Mutational analysis of a minibinder against a PadR family regulator

The surface covered by this binder was a largely helical patch, with an adjoining loop, on a PadR family transcriptional regulator from Hominifimenecus microfluidus. It presented aliphatic and aromatic side chains interspersed with polar and charged ones. The starting design, a minibinder of 80 residues, lay against it with its second and third helices. All structures and effects on binding described here were predicted by computation, and none was measured.

Target sequence: MANKELFTRSATEMIVLTVLAEQDMYAYQIGQEIKQRSHGLFSLSDGVLYSILYKLAKAGYVTEWTEESNRRIRVYYHLEPSGHEHYRNCLKEFYRAFSCLSEILPPEESMNEP

Starting binder sequence: SKKSKKSKKSAEDEDDEDLDAFLNKHLFQLFDKVFSQIMKLVEEYEKADPNSPEAKQIKKDLKILAIIFVGVLLAIIASQ

The predicted pose of the binder on its target:
């Protein structure tokens, strides 16, 4: 059922949604925020990032606009209300996956009891 | 230690096995690094004043790292 590609792709999309849910950002800023918050352990290639943003924009979850600043053209992204709802749904699936994994471990209460 | 080097089938067979091992090793290396970083930040969070800007930033970092961690872990499990 679960596919390695589906899990890694979903997690990557969730990370992008996480940062956009906090603040509007342009693409380079999104990549830097993710790299900084992961302490350098994870970074998105430009191709993957733009693919995710295009998919989210096409689904109506984000809107984009172009701004020129200092001889640079930047595309800013804004997470729409439907995108926030999509993000919350993704978090529910993420939580379900984590909860399933945690059931393999003993309950924390049993670790505090002799 | 030792002796799979001598089994010397075709170099292509050995390269294929090496590629599979490399890809699995890459996922496990990422898992190890992310797990270590999470544990370090959790320890720092427990020492910090929970109302401080430092603690707030640690929680923001942990949110990203937790998503990466679970995604990588599930990818490893799916590849088994």
């Amino acid at each position: 059922m679960a596919n390695k590609e589906l899990f890694t792709r979903s997690a990557t999309e969730m990370i992008v949604l996480t940062v956009l849910a906090e603040q509007d950002m342009y693409a380079y800023q999104i990549g830097q925020e993710i790299k900084q918050r992961s302490h350098g352990l994870f970074s998105l290639s430009d191709g993957v990032l733009y693919s995710i943003l295009y998919k989210l924009a096409k689904a109506g979850y984000v809107t984009e606009w172009t701004e020129e600043s200092n001889r640079r053209i930047r595309v800013y992204y804004h997470l729409e209300p439907s995108g926030h709802e999509h993000y919350r749904n993704c978090l529910k699936e993420f939580y379900r996956a984590f909860s399933c994994l945690s059931e393999i471990l003993p309950p924390e209460e049993s670790m505090n009891e002799p | 230690s030792k002796k799979s080097k001598k089994s010397k089938k075709s170099a292509e067979d050995e390269d294929d096995e090496d590629l599979d091992a490399f890809l699995n090793k890459h996922l496990f290396q990422l898992f190890d690094k992310v797990f270590s970083q999470i544990m370090k930040l959790v320890e720092e969070y427990e020492k910090a004043d929970p109302n401080s800007p430092e603690a707030k930033q640690i929680k923001k970092d942990l949110k990203i790292l937790a998503i990466i961690f679970v995604g990588v872990l599930l990818a490893i499990i799916a590849s088994q």

Each mutant was made from, and compared with, the best design up to that point, called the parent. Residues of the target are always identified as such; all others belong to the binder.

1. The mutant Q37->V + K60->E + D61->E altered a polar cluster. Q37 had hydrogen-bonded to target H39 and rested against target L41. K60 had made a backbone hydrogen bond with target R37, despite their like charges, and D61 had touched target R37 while hydrogen-bonding to target H39. The calculation disfavored the combination, and the starting design remained the parent. The mutant could not be placed reliably on the target. Disruption of the contacts around target H39 was a plausible cause, but no single mutation could be blamed.

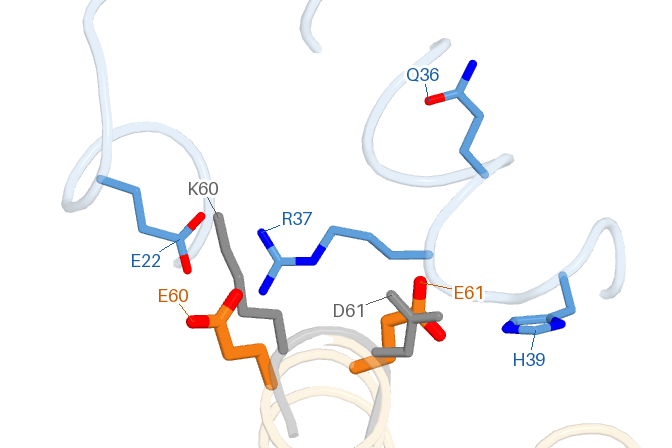
K60->E and D61->E, overlaid on the parent's pose near target E22, Q36, R37 and H39, with old side chains in gray, new ones in orange and target residues in blue. In every panel, a dashed line is a polar contact in that particular model; the discussion ignores those that don't recur across predictions.

2. F35->K replaced an aromatic residue of helix 2 that had no consistent contact with the target. The mutation was predicted to stabilize the complex, and this mutant became the parent. The lysine made no lasting contact either, although K60 no longer sat close to the positive charge of target R37. The effect was presumably indirect, and the contacts did not establish its cause.

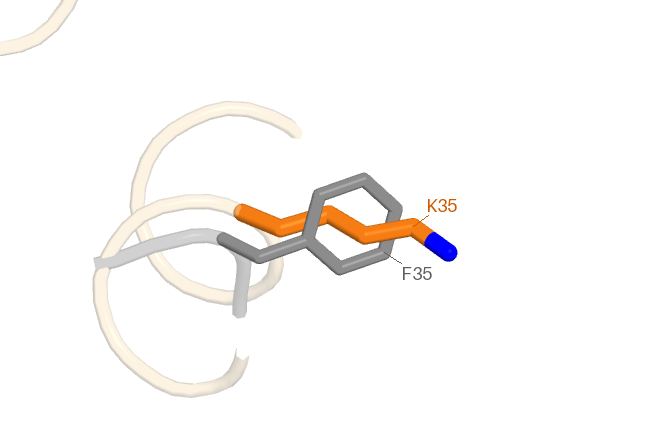
F35->K, with no target residue near enough to be drawn.

3. In D15->G + L74->M, the helix 1 aspartate had been free of the target, whereas L74 in helix 3 had packed against target F7 and A97. Predicted stability was essentially unchanged, so the parent was kept. G15 stayed out of contact, and M74 retained the leucine's partners while also reaching target L101. This nonpolar patch appeared to accept a flexible side chain of similar volume.

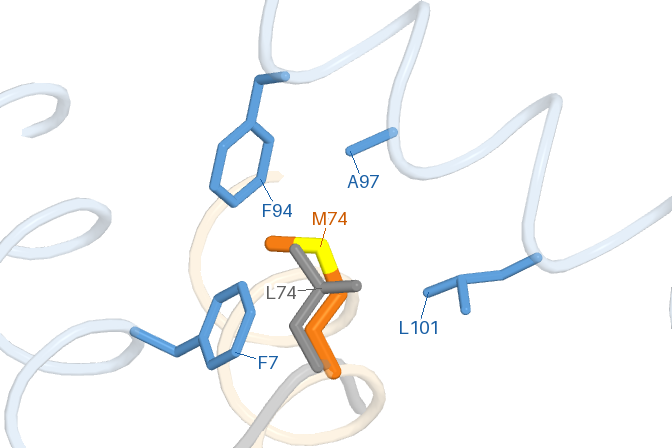
L74->M among target F7, F94, A97 and L101.

4. D61->N + L74->I neutralized the aspartate that lay against target R37 and hydrogen-bonded to target H39, and moved the branch point of the side chain touching target F7 and A97. The pair was strongly disfavored by the calculation and was discarded. No dependable binding geometry emerged. Asparagine lacks the charge that can complement a nearby arginine, and isoleucine carries its bulk closer to the helix backbone, so either mutation could have been responsible.

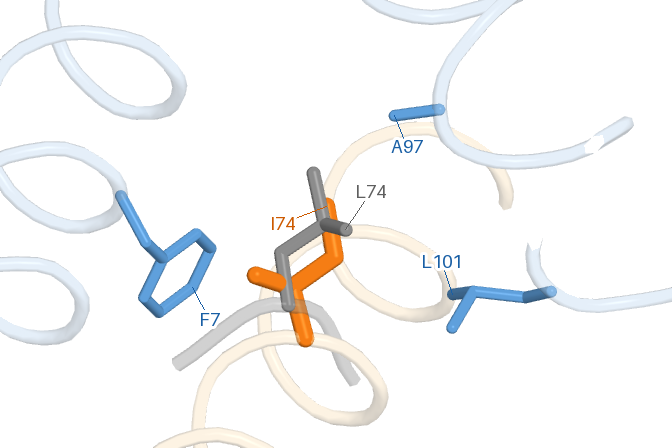
L74->I beside target F7, A97 and L101.

5. Q37->K + V70->F changed the glutamine that packed against target H39 and L41, with a hydrogen bond to the histidine, and a helix 3 valine that touched target F94 and F98. The calculation showed no clear preference, and the parent stood. K37 kept the packing without the hydrogen bond, while F70 touched only target F94. Elsewhere, V34 gained contact with target L41, and L73 lost contact with target L101. These gains and losses may have offset one another.

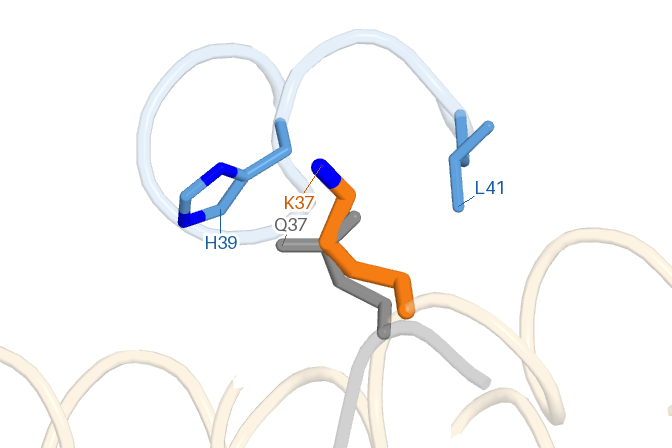
Q37->K next to target H39 and L41.

6. Q37->S shortened the same helix 2 side chain, which had reached target H39 and L41. This mutation was predicted to destabilize the complex and was not retained. Serine only grazed those residues and made no hydrogen bond, and K60 again approached the like charge of target R37. Since lysine had been tolerated without the hydrogen bond in mutant 5, the likelier problem was that serine was too short to pack against the target loop.

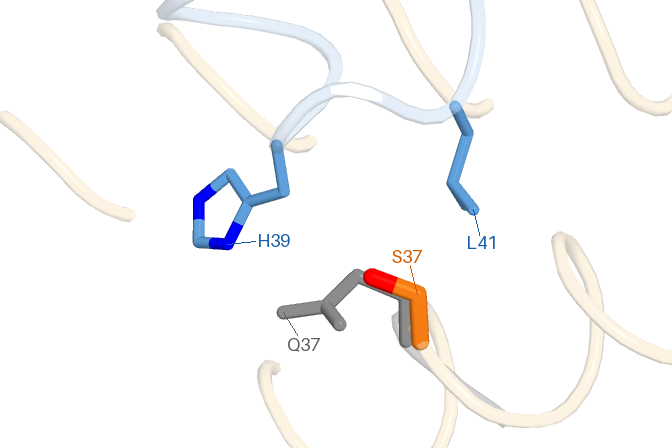
Q37->S with target H39 and L41.

7. L23->A + K33->F + D61->Q involved a loop leucine with no regular partner, a helix 2 lysine resting on target L41, and the aspartate at target R37 and H39. A large destabilization was predicted, leaving the parent in place. The bound arrangement was too uncertain to assign contacts. Every replacement of D61 so far had coincided with such uncertainty, which suggested a need for its short, charged side chain, although other mutations had always been present.

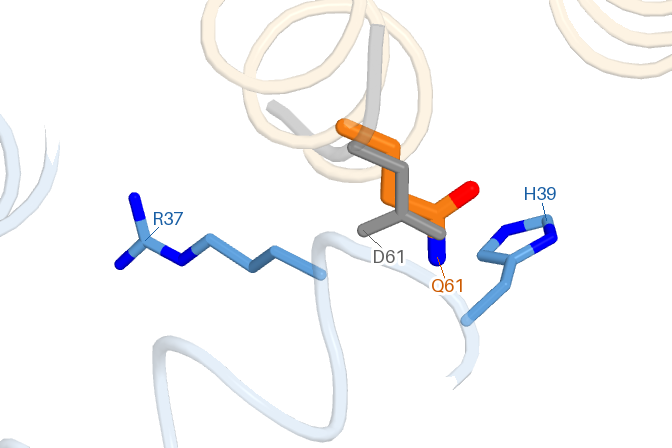
D61->Q near target R37 and H39.

8. L23->Q + K63->P made the same loop residue polar and replaced a helix 3 lysine that had leaned on target T18. The calculation favored this mutant, and both mutations passed into the parent. Q23 brushed target K4, P63 had no persistent target contact, and K60 was once more near the charge of target R37. These contacts did not explain the gain. Proline usually disturbs a helix, and its contribution could not be separated from that of the glutamine.

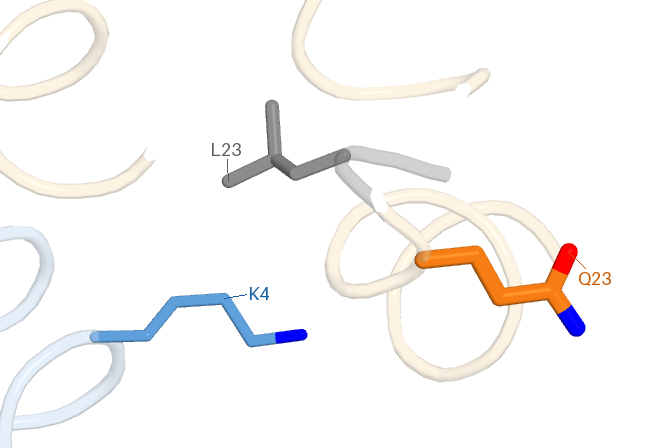
L23->Q near target K4, with the earlier binder overlaid on the mutant's pose.

9. D61->L changed only the aspartate that packed against target R37 and H39 and hydrogen-bonded to the latter. It was strongly disfavored by the calculation and was dropped. No trustworthy model of the complex was obtained. Leucine resembles aspartate in shape but has neither its charge nor its ability to accept hydrogen bonds. This mutant isolated the importance of position 61, and together with the glutamate, asparagine and glutamine mutants it suggested that both charge and reach mattered there.

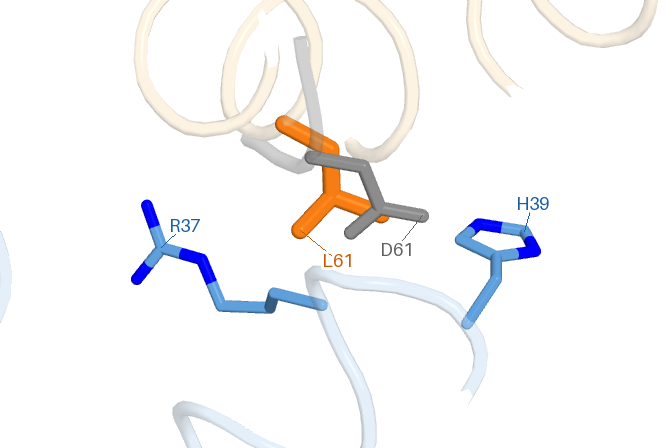
D61->L, overlaid on the parent's pose beside target R37 and H39.

10. V34->Y enlarged a helix 2 residue that had made only glancing contact with target L41. The complex was predicted to be less stable, so the valine was kept. The tyrosine packed against target L41 and hydrogen-bonded to its backbone, but the binder shifted and I64 lost contact with target S38. Accommodating the ring may have cost more across the interface than the new local interactions returned.

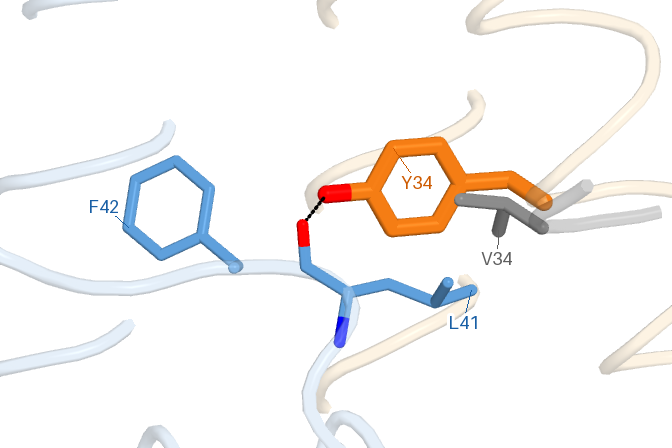
V34->Y alongside target L41 and F42.

11. F22->E + I64->Q + A75->W affected helices 1 and 3. F22 had touched target T8, I64 had nestled among target I15, T18, R37 and S38, and A75 had lain against target K4. The calculation strongly disfavored the set, and none of it was carried forward. The binder's position could not be determined with confidence. Polar groups at 22 and 64 may have spoiled nonpolar packing, or tryptophan may have been too large for the alanine's place.

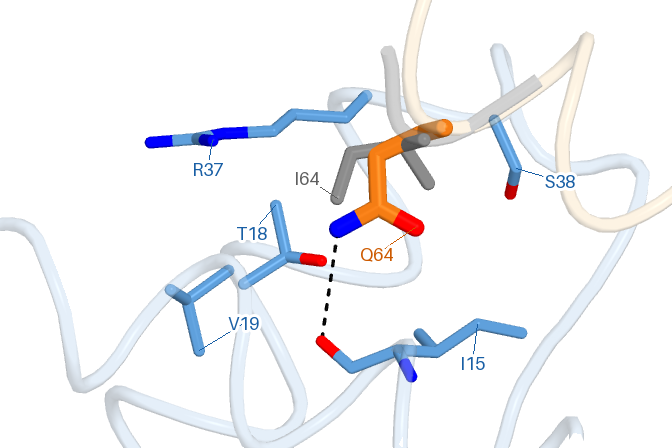
I64->Q among target I15, T18, V19, R37 and S38.

12. I64->W + V70->M + S79->W added bulk along helix 3. I64 had occupied the site formed by target I15, T18, R37 and S38, V70 had contacted target F94, and S79 had scarcely reached target K4. These mutations were predicted to destabilize the complex severely, and the parent was retained. Without a reliable bound structure, the cause remained uncertain. One reading, consistent with mutant 11, was that position 64 needed a side chain both nonpolar and compact.

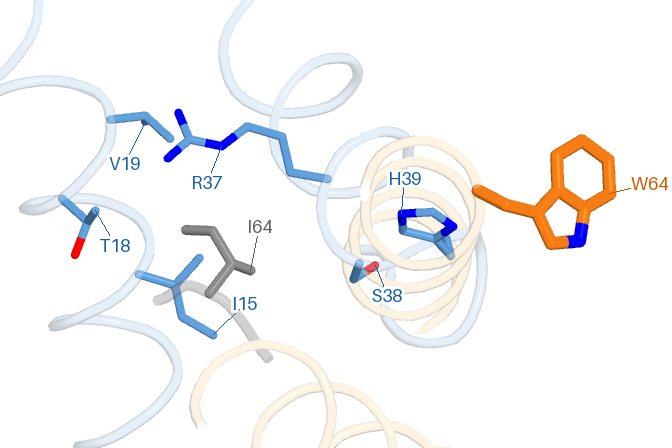
I64->W, overlaid on the parent's pose with target I15, T18, V19, R37, S38 and H39.

13. In L41->Y + L74->I, the binder's L41 in helix 2 had packed against target H39, and L74 against target F7, A97 and L101. This mutant was heavily disfavored by the calculation and was set aside. Its contacts could not be assigned. Tyrosine might have crowded target H39, but L74->I had now appeared in two large predicted losses, which cast suspicion on it without isolating its effect.

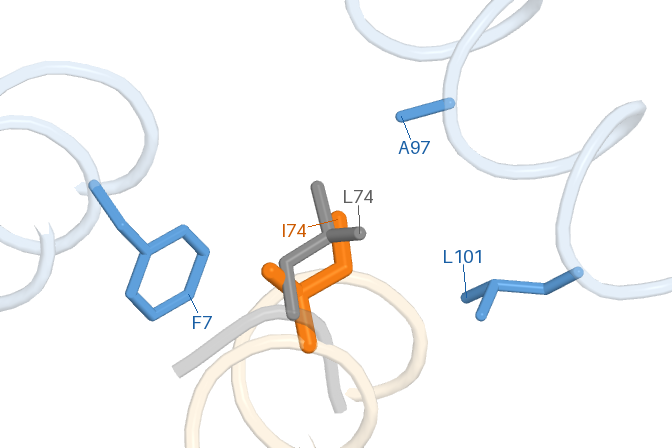
L74->I with target F7, A97 and L101.

14. K3->L + K60->E + L74->T changed a loop lysine with no sustained target contact, the lysine that packed against target R37 and shared a backbone hydrogen bond with it, and the leucine at target F7, A97 and L101. A large loss of stability was predicted, and the parent was unchanged. Again, no convincing placement was found. Threonine, like isoleucine and unlike the tolerated methionine, branches at the beta carbon, which may have suited position 74 poorly. Any attraction between E60 and target R37 was evidently insufficient to compensate.

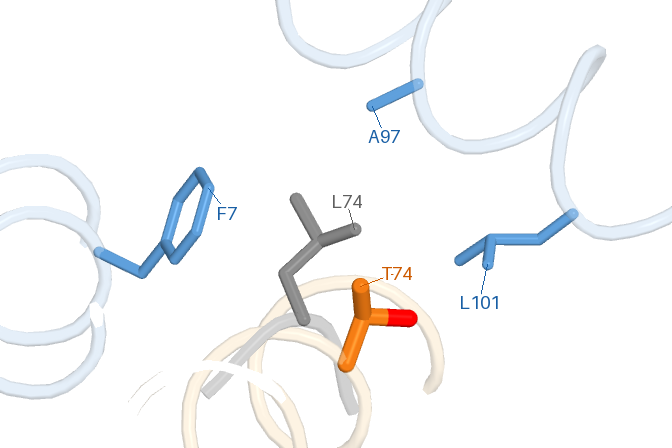
L74->T, overlaid on the parent's pose near target F7, A97 and L101.

15. A66->R + L73->I + A78->M lay entirely within helix 3. A66 had lacked a regular partner, L73 had touched target L101, and A78 had touched target N3 and F7. The combination was favored by the calculation and became the parent. R66 lightly touched target Y95 and M111, I73 packed against target F98, and M78 spanned target N3, K4 and F7. The binder also shifted, bringing L19 against target R9 and breaking the backbone hydrogen bond between K60 and target R37. Broader packing may have produced the gain, but no one mutation could be credited.

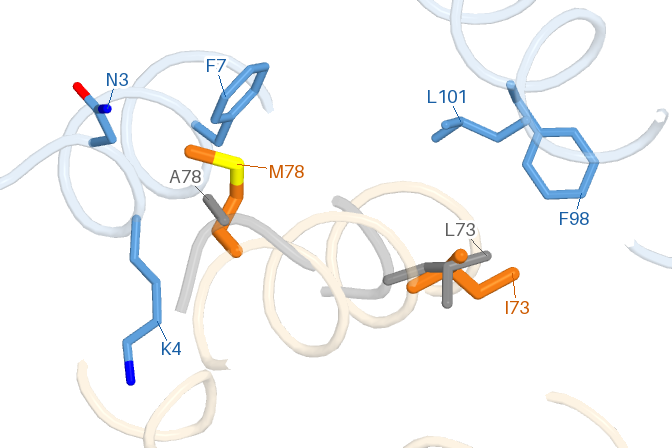
A78->M and L73->I with target N3, K4, F7, F98 and L101.

16. I77->A trimmed a helix 3 side chain that had only just reached target L101. The mutation was predicted to be roughly neutral and was not adopted. The alanine had no consistent target contact, and L19 no longer packed against target R9. Position 77 probably contributed little to this parent's interface.

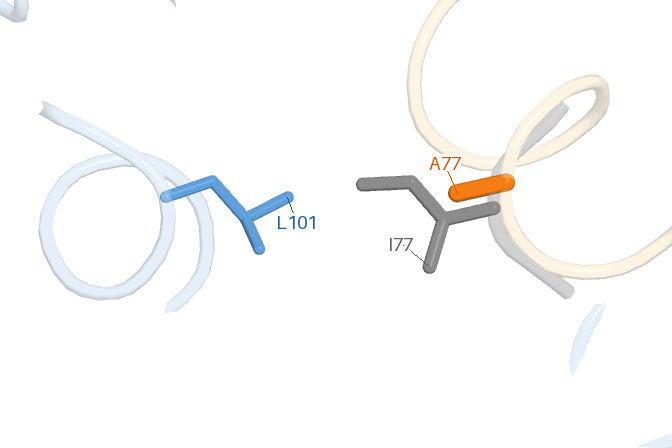
I77->A near target L101.

The best design overall was mutant 15, which carried L23->Q + F35->K + K63->P + A66->R + L73->I + A78->M. The calculation strongly favored it over the starting design, and its interface was predicted with confidence.

Final binder sequence: SKKSKKSKKSAEDEDDEDLDAFQNKHLFQLFDKVKSQIMKLVEEYEKADPNSPEAKQIKKDLPILRIIFVGVILAIIMSQ

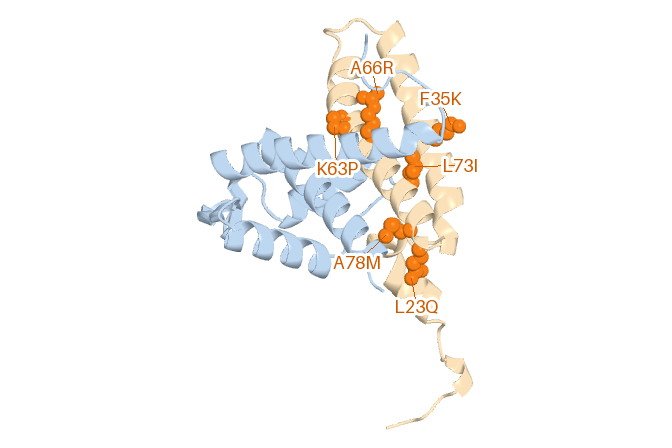
The whole final complex, with the target in pale blue, the binder in pale orange and the side chains that differ from the start as orange spheres.

Taken together, the predictions favored a nonpolar helical face laid along the target's helices. In the final model, I64, I67 and I68 gathered around target I15, V70 and I73 met target F98, L74 lay against target F7, F94 and L101, and M78 extended the interface over target N3 and K4. From helix 1, L19 and F22 added packing around target T8. Position 64 appeared to prefer a compact hydrophobic residue, and position 74 leucine or methionine, although both inferences rested on combined mutations.

Around target R37 and H39, the predictions favored more polar chemistry: aspartate at position 61, and at position 37 a side chain such as glutamine that was long enough to cover target H39. Single mutations argued against leucine at 61, serine at 37 and tyrosine at 34. With less certainty, the predictions also favored avoiding the other replacements tried at 61, glutamate at 60, polar or very large residues at 64, and beta-branched residues at 74.